The target is an IrrE N-terminal-like domain-containing protein from Megasphaera.

Target sequence: MIYDTMLKLCDDEHIIVSYENFKPPLNGLYLSCDGLHTIMLAASIRDNYPLRNVVFAEELGHHFTLAGNNLPQEHWNRLHRYNFTKDEARAIRWAAEYLIPYDQLMQAGYEDITTIPALAEYFEVTPNFVAYRLTLPDVQKIRYREIV

Starting minibinder: MSLSDLESYGLTPEEFEDLISDMDELHREIVQDALELKYTEDEEERERRKKRIYGKLFDFNLERARRRRRRR

Predicted complex (target, then binder):
Amino acid sequence: MIYDTMLKLCDDEHIIVSYENFKPPLNGLYLSCDGLHTIMLAASIRDNYPLRNVVFAEELGHHFTLAGNNLPQEHWNRLHRYNFTKDEARAIRWAAEYLIPYDQLMQAGYEDITTIPALAEYFEVTPNFVAYRLTLPDVQKIRYREIV
Amino acid sequence: MSLSDLESYGLTPEEFEDLISDMDELHREIVQDALELKYTEDEEERERRKKRIYGKLFDFNLERARRRRRRR
């Protein structure tokens, strides 16, 4: 189960995982300070396995794609704010490639699992997350290669 | 979510503080102190706040590591 794999990854990375009483729509938060790493997940999504897996992987994406402390920086110049926006995009892309690796996506296609709902069930993620994964360049390139 | 990305989610700090308002007090204080750092410009105050965040986060992580084995 990918959830247990992510928990083991957190063990290896020294990331403490907790469920917190967040209000919707806040589903997850990543905090890091000088080697102390914490992922906080909303208690309200604990039993929504597809959503929980997506949110958990996104917080792991913050861990693996950010360097150093992820405490807020001062917002007194525009370059800092622009960089903040890019950090989220990198974390989400990391999560999509982690939960739906290229090779496993190809294996699913070989097994005739090709629709968004079927892929969402196969990978235990949300349909919107599958849709996002399918937009990434590595997947888009195979559509042309399979024709040839 | 990263606290550095609040604006990309369309959240004000006040809206974010409401979203965490039902958390356990110690856990909420950690998140709140981290959020307040965005608005702290005095260098000595920033350093005091960072040290406070580190201390609380260290205690939080130590408590969770002790409990992770069998309690939850």
């Amino acid at each position: 189960m990918i959830y247990d794999t992510m928990l083991k990854l957190c063990d290896d990375e020294h990331i403490i995982v907790s469920y917190e009483n967040f209000k919707p729509p806040l589903n997850g938060l990543y905090l890091s300070c000088d080697g102390l790493h914490t992922i906080m997940l909303a208690a309200s999504i604990r039993d929504n396995y597809p959503l929980r897996n997506v949110v958990f992987a996104e917080e792991l994406g913050h861990h693996f794609t950010l360097a150093g402390n992820n405490l807020p920086q001062e917002h007194w110049n525009r370059l800092h704010r622009y960089n903040f926006t890019k950090d989220e995009a990198r974390a989400i892309r990391w999560a999509a490639e982690y939960l739906i690796p290229y090779d496993q996506l190809m294996q699913a296609g070989y097994e005739d699992i090709t629709t968004i709902p079927a892929l969402a069930e196969y990978f235990e993620v949300t349909p919107n997350f599958v849709a996002y994964r399918l937009t990434l360049p590595d997947v888009q390139k195979i559509r042309y290669r399979e024709i040839v | 979510m990263s606290l550095s990305d609040l604006e990309s989610y369309g959240l004000t700090p006040e809206e974010f503080e409401d979203l965490i308002s039902d958390m356990d007090e110690l856990h909420r204080e950690i998140v709140q102190d981290a959020l307040e750092l965005k608005y702290t410009e005095d260098e000595e105050e920033r350093e005091r706040r960072k040290k406070r965040i580190y201390g609380k986060l260290f205690d939080f992580n130590l408590e969770r590591a002790r409990r992770r084995r069998r309690r939850r």

All structures and binding effects described here are computed predictions, not measurements.

## Design 1: I20L

Q: What is the expected binding outcome of I20L relative to the starting design?

A: Likely greatly impaired. Ile20, in the binder's first helix, rests against target Phe22, but with leucine the binder cannot be placed confidently. The two side chains are equally large and both hydrophobic, so isoleucine's branching near the backbone may matter. The start remains the running best.

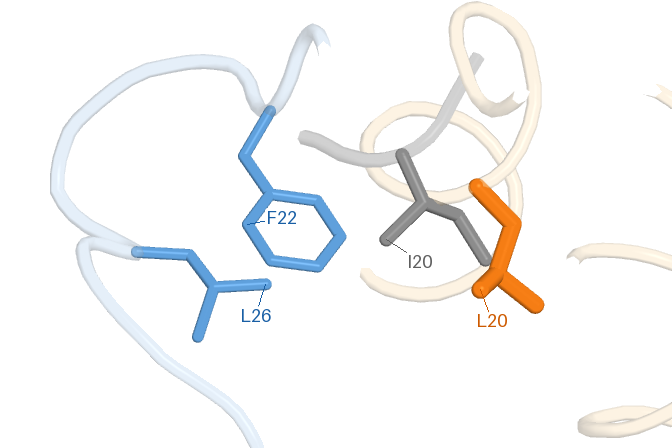
I20L near target Phe22 and Leu26, with the old side chain gray, the new one orange and target residues blue. In every panel, a dashed line is a polar contact in that particular model; a bond that most other predictions lack is treated as absent in the text.

## Design 2: R68K

Q: Is binding predicted to be tighter or looser after R68K?

A: Neither, really. Arg68, in the binder's third helix, forms a salt bridge with target Asp11. Lysine keeps both the positive charge and the bridge. The substitution is not kept.

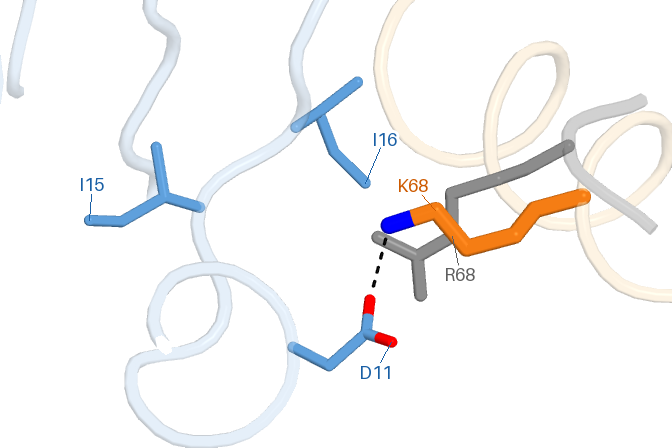
R68K with target Asp11, Ile15 and Ile16.

## Design 3: D5H

Q: Can D5H be regarded as beneficial for engaging the target?

A: No, it is predicted to be inconsequential. Asp5, in the binder's opening loop, lies near the similarly negative target Glu88. Histidine removes that repulsion but only grazes Glu88 and Gly28, and the binder shifts.

Binder Phe16 gains contact with target Leu29, and binder Ile53 with target Cys33. Meanwhile, binder Leu3 leaves Leu29, and hydrogen bonds from binder Met1 to target Gly28 and binder Tyr9 to Glu88 disappear. Gains and losses may cancel, and Asp5 stays.

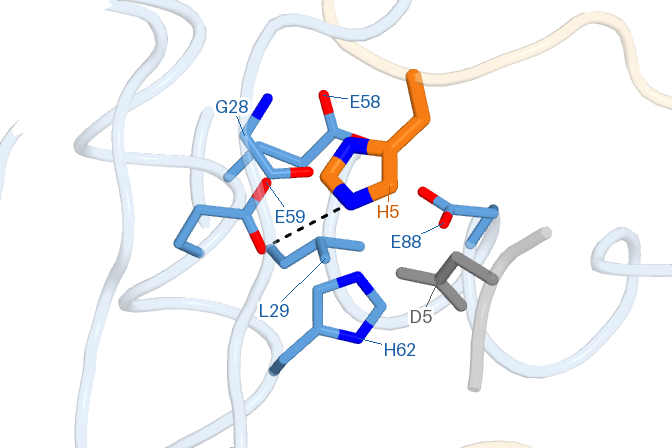
D5H near target Gly28, Glu59, His62 and Glu88, with the old binder laid onto the new pose.

## Design 4: M23Y

Q: How is M23Y expected to bind relative to the running best?

A: Likely far worse. Met23, in the loop after the binder's first helix, lies against target Glu20 and Phe22. Tyrosine yields no reliable bound structure, perhaps because its rigid ring cannot fit where flexible methionine does. Met23 stays.

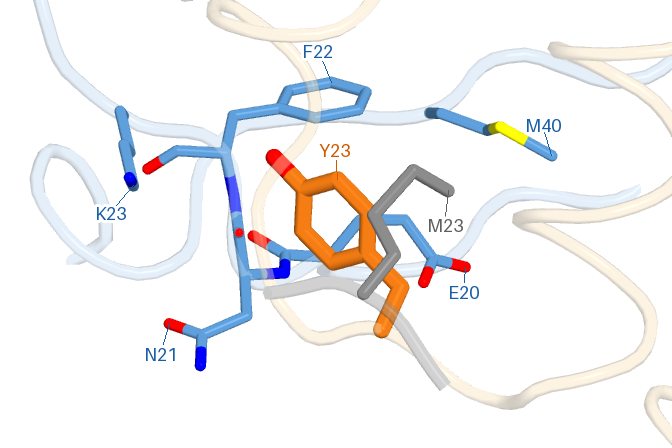
M23Y laid onto the earlier pose, near target Glu20, Phe22 and Met40.

## Design 5: K38H

Q: Tighter or looser predicted binding after K38H?

A: About the same. Lys38, in the binder's second helix, touches target Pro72. Histidine preserves this and adds target Trp76, while binder Arg46 loses its packing against target Glu74. The exchange appears even, and Lys38 is retained.

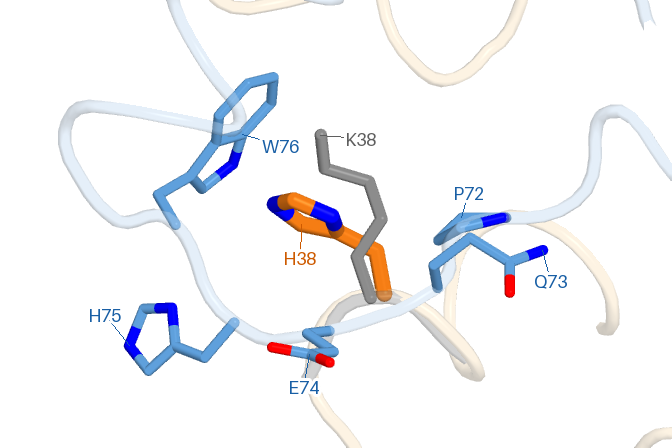
K38H beside target Pro72, Glu74 and Trp76.

## Design 6: D5V

Q: Is D5V expected to benefit engagement of the target?

A: No, it makes little difference. Valine replaces the repulsion between binder Asp5 and target Glu88 with simple packing. Since neither histidine nor valine helps, that repulsion probably costs little. Asp5 remains.

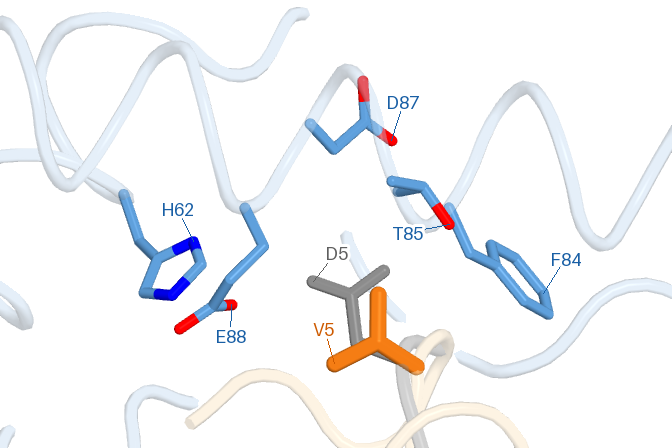
D5V near target His62, Phe84 and Glu88.

## Design 7: F16E

Q: What binding outcome is expected for F16E against the running best?

A: Likely severely impaired. Phe16, in the binder's first helix, sets its ring against target Leu26. With glutamate, no dependable pose emerges. A carboxylate is a poor partner for leucine, so losing the hydrophobic contact is a plausible cause. Phe16 stays.

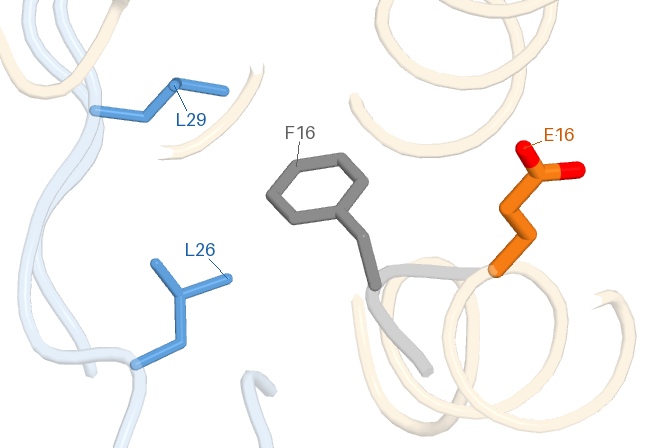
F16E laid onto the earlier pose, with target Leu26 and Leu29.

## Design 8: F58I

Q: Does F58I tighten or loosen predicted binding?

A: It tightens it. Phe58, in the binder's third helix, contacts target Leu36, and so does isoleucine. Nearby, binder Phe60 gains contact with target Ser18, while binder Asn61 loses its hydrogen bond to target Thr38. The smaller side chain may let the helix settle better, though these contacts do not clearly explain the gain. This design becomes the running best.

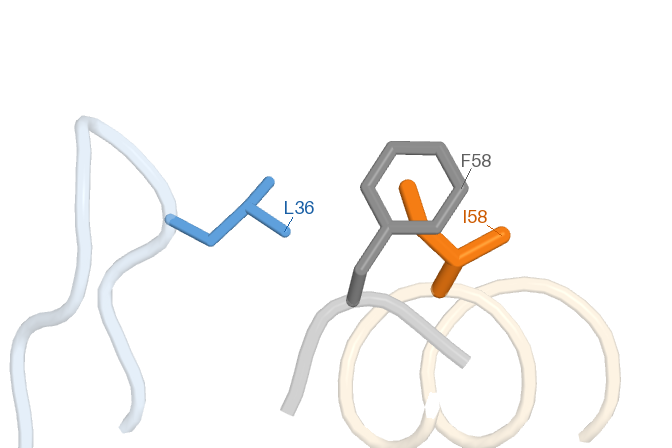
F58I beside target Leu36.

## Design 9: S8G

Q: Can S8G be considered beneficial in the predictions?

A: No, it is inconsequential. Neither serine nor glycine at this point in the binder's opening loop touches the target consistently, so removing the side chain probably sacrifices little. The running best still carries only F58I.

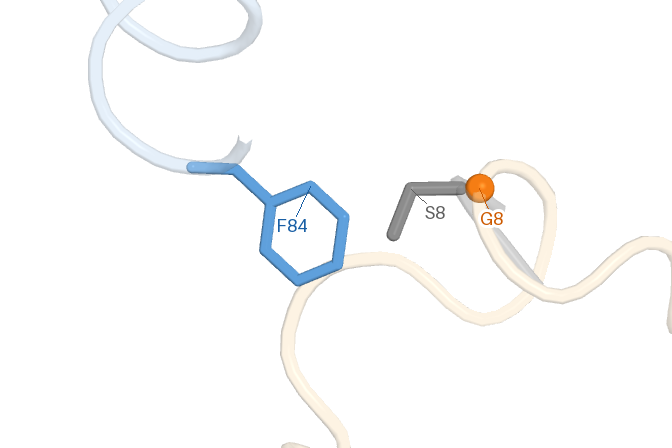
S8G with target Phe84.

## Design 10: D22A

Q: How should D22A compare with the running best in predicted binding?

A: Likely much worse. Asp22, just beyond the binder's first helix, only brushes target Asn21 and Lys23, yet alanine leaves the binding pose uncertain. Such faint contacts do not explain the loss. Aspartate may shape the binder's loop or offer a helpful charge near Lys23. It is retained.

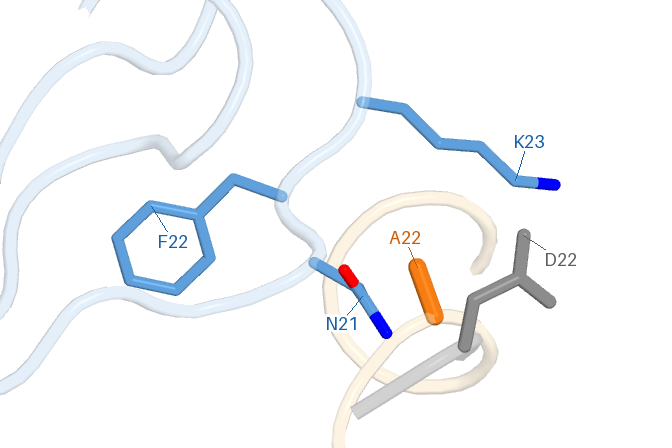
D22A laid onto the earlier pose, near target Asn21, Phe22 and Lys23.

## Design 11: E7H

Q: Is modelled binding tighter or looser with E7H?

A: Neither. Position 7, in the binder's opening loop, has no lasting target contact as glutamate or histidine. Elsewhere, binder Ser2 gains packing with target His62 and a hydrogen bond to target Asn70, while binder Asn61 leaves target Ile16. These changes apparently balance, and Glu7 stays.

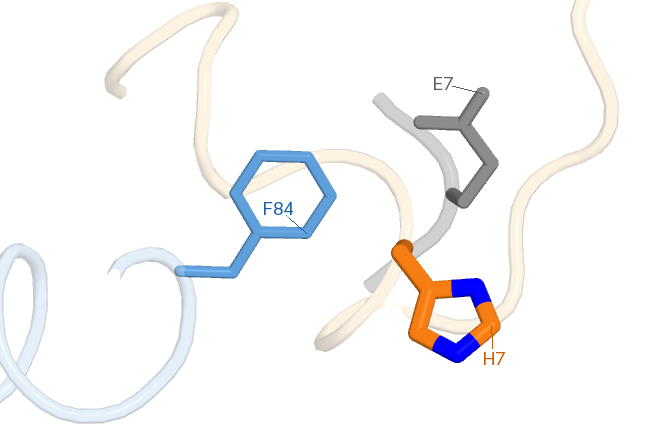
E7H with target Phe84.

## Design 12: R68Q

Q: Is R68Q predicted to help engage the target?

A: No, its effect is negligible. In the running best, binder Arg68 only skims target Asp11, and neutral glutamine makes no consistent contact. Together with R68K, this suggests that the charge pairing contributes little. Arg68 is left in place.

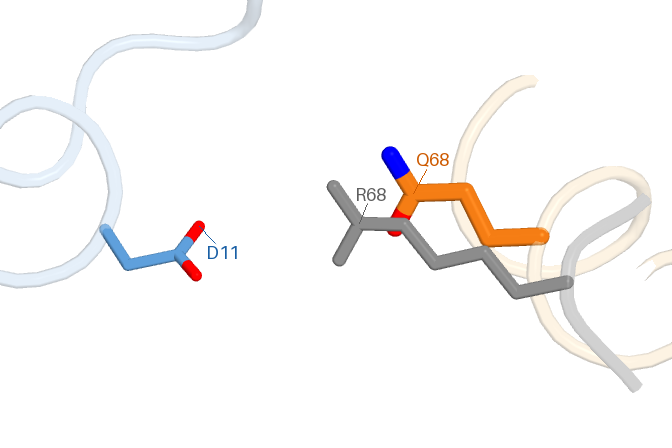
R68Q with target Asp11.

## Design 13: D18E

Q: What is the expected outcome of D18E relative to the running best?

A: Likely comparable. Asp18, in the binder's first helix, forms a salt bridge with target Lys23, which the longer glutamate preserves. Binder Asp22 also pairs with Lys23 now, while binder Phe60 loses contact with target Thr38. Either acid seems to serve, and Asp18 stays.

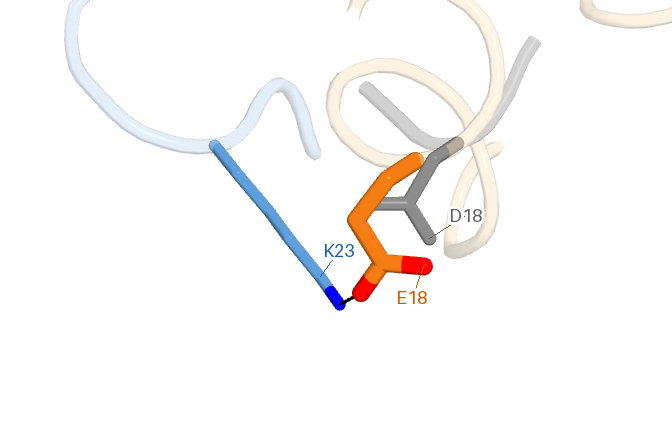
D18E beside target Lys23.

## Design 14: N61H

Q: Should we expect tighter or looser binding after N61H?

A: Tighter. In the running best, Asn61 of the binder's third helix packs against target Ile16. Histidine keeps that contact, reaches target Leu36 and His37, and restores the hydrogen bond to target Thr38. Its ring offers both a broad face and polar nitrogens, which probably suits this mixed hydrophobic and polar patch. N61H joins F58I in the running best.

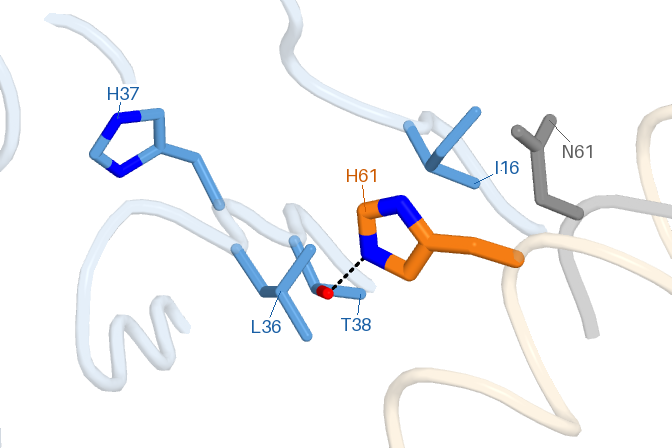
N61H among target Ile16, Leu36, His37 and Thr38.

## Design 15: S4F

Q: Can S4F be regarded as beneficial for predicted binding?

A: No, it changes little. Ser4, in the binder's opening loop, touches target Pro72 and Phe84. Phenylalanine also reaches target Asn70 and Leu71, but the wider contact brings no gain, possibly because ordering a flexible loop has a cost. Ser4 stays.

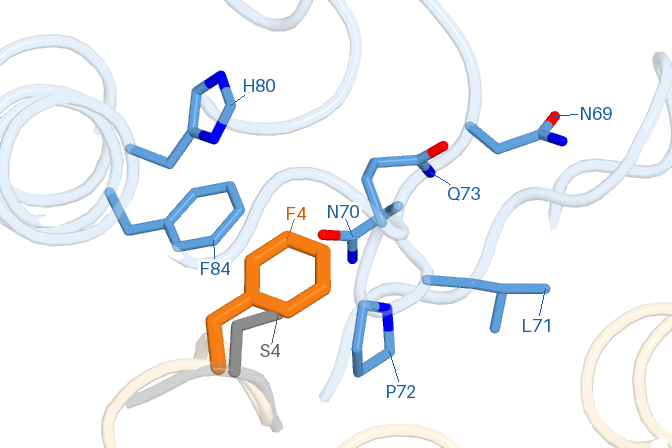
S4F near target Asn70, Leu71, Pro72 and Phe84.

## Design 16: S2N

Q: How is S2N expected to fare against the running best?

A: Likely about as well. Ser2, near the binder's N-terminus, makes a backbone hydrogen bond with target Glu88. Asparagine loses it and only lightly touches target His62, Leu66, Asn70 and Glu88, suggesting that the bond is dispensable. The substitution is not kept.

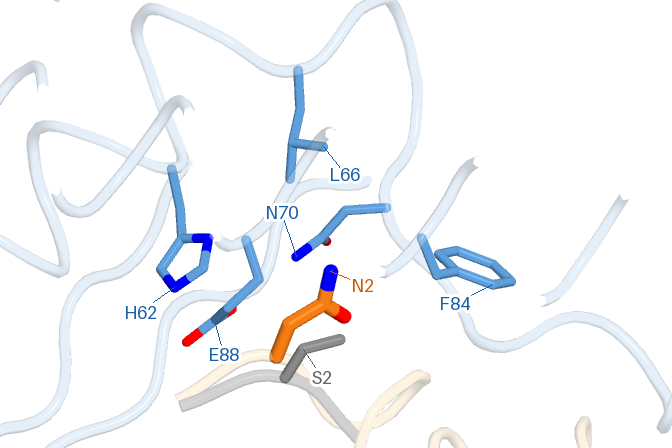
S2N near target His62, Leu66, Asn70 and Glu88.

## The resulting binder

The best design overall carries F58I and N61H and is predicted to bind far better than the start, with a confidently modelled interface.

Final sequence: MSLSDLESYGLTPEEFEDLISDMDELHREIVQDALELKYTEDEEERERRKKRIYGKLIDFHLERARRRRRRR

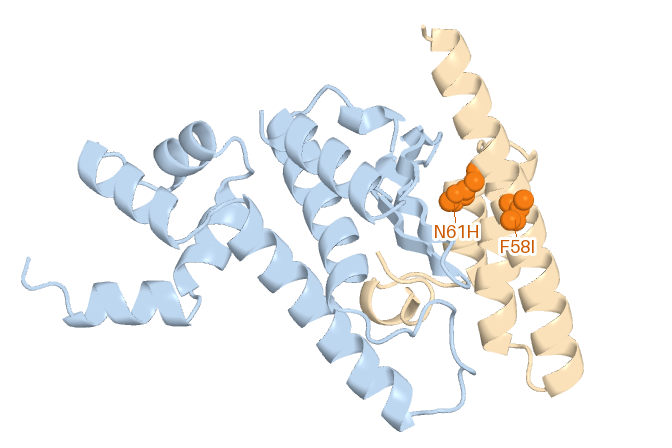
The final complex, with the target pale blue, the binder pale orange and the substituted side chains as orange spheres.

## What the target wants

The predictions favor preserving the binder's fit along the target loop from Phe22 to Leu26: aromatic Phe16 against Leu26, branched Ile20 and flexible Met23 against Phe22, and Asp22 near Lys23. Either acid at binder position 18 can pair with Lys23. The substitutions to avoid are F16E, I20L, D22A and M23Y.

On the binder's third helix, the predictions favor a compact hydrophobic side chain, Ile58, against target Leu36, and a polar ring, His61, that packs against target Ile16 and Leu36 while hydrogen bonding to Thr38. The modelled interface also relies on untested contacts, including binder Met1 with the backbone of target Gly28, binder Leu19 with target Pro25 and Leu26, and binder Tyr54 and Leu57 with target Leu36.

Binder positions 2, 4, 5, 7, 8, 38 and 68 tolerate the substitutions tried, but neither extra contacts nor altered charges there improve predicted binding.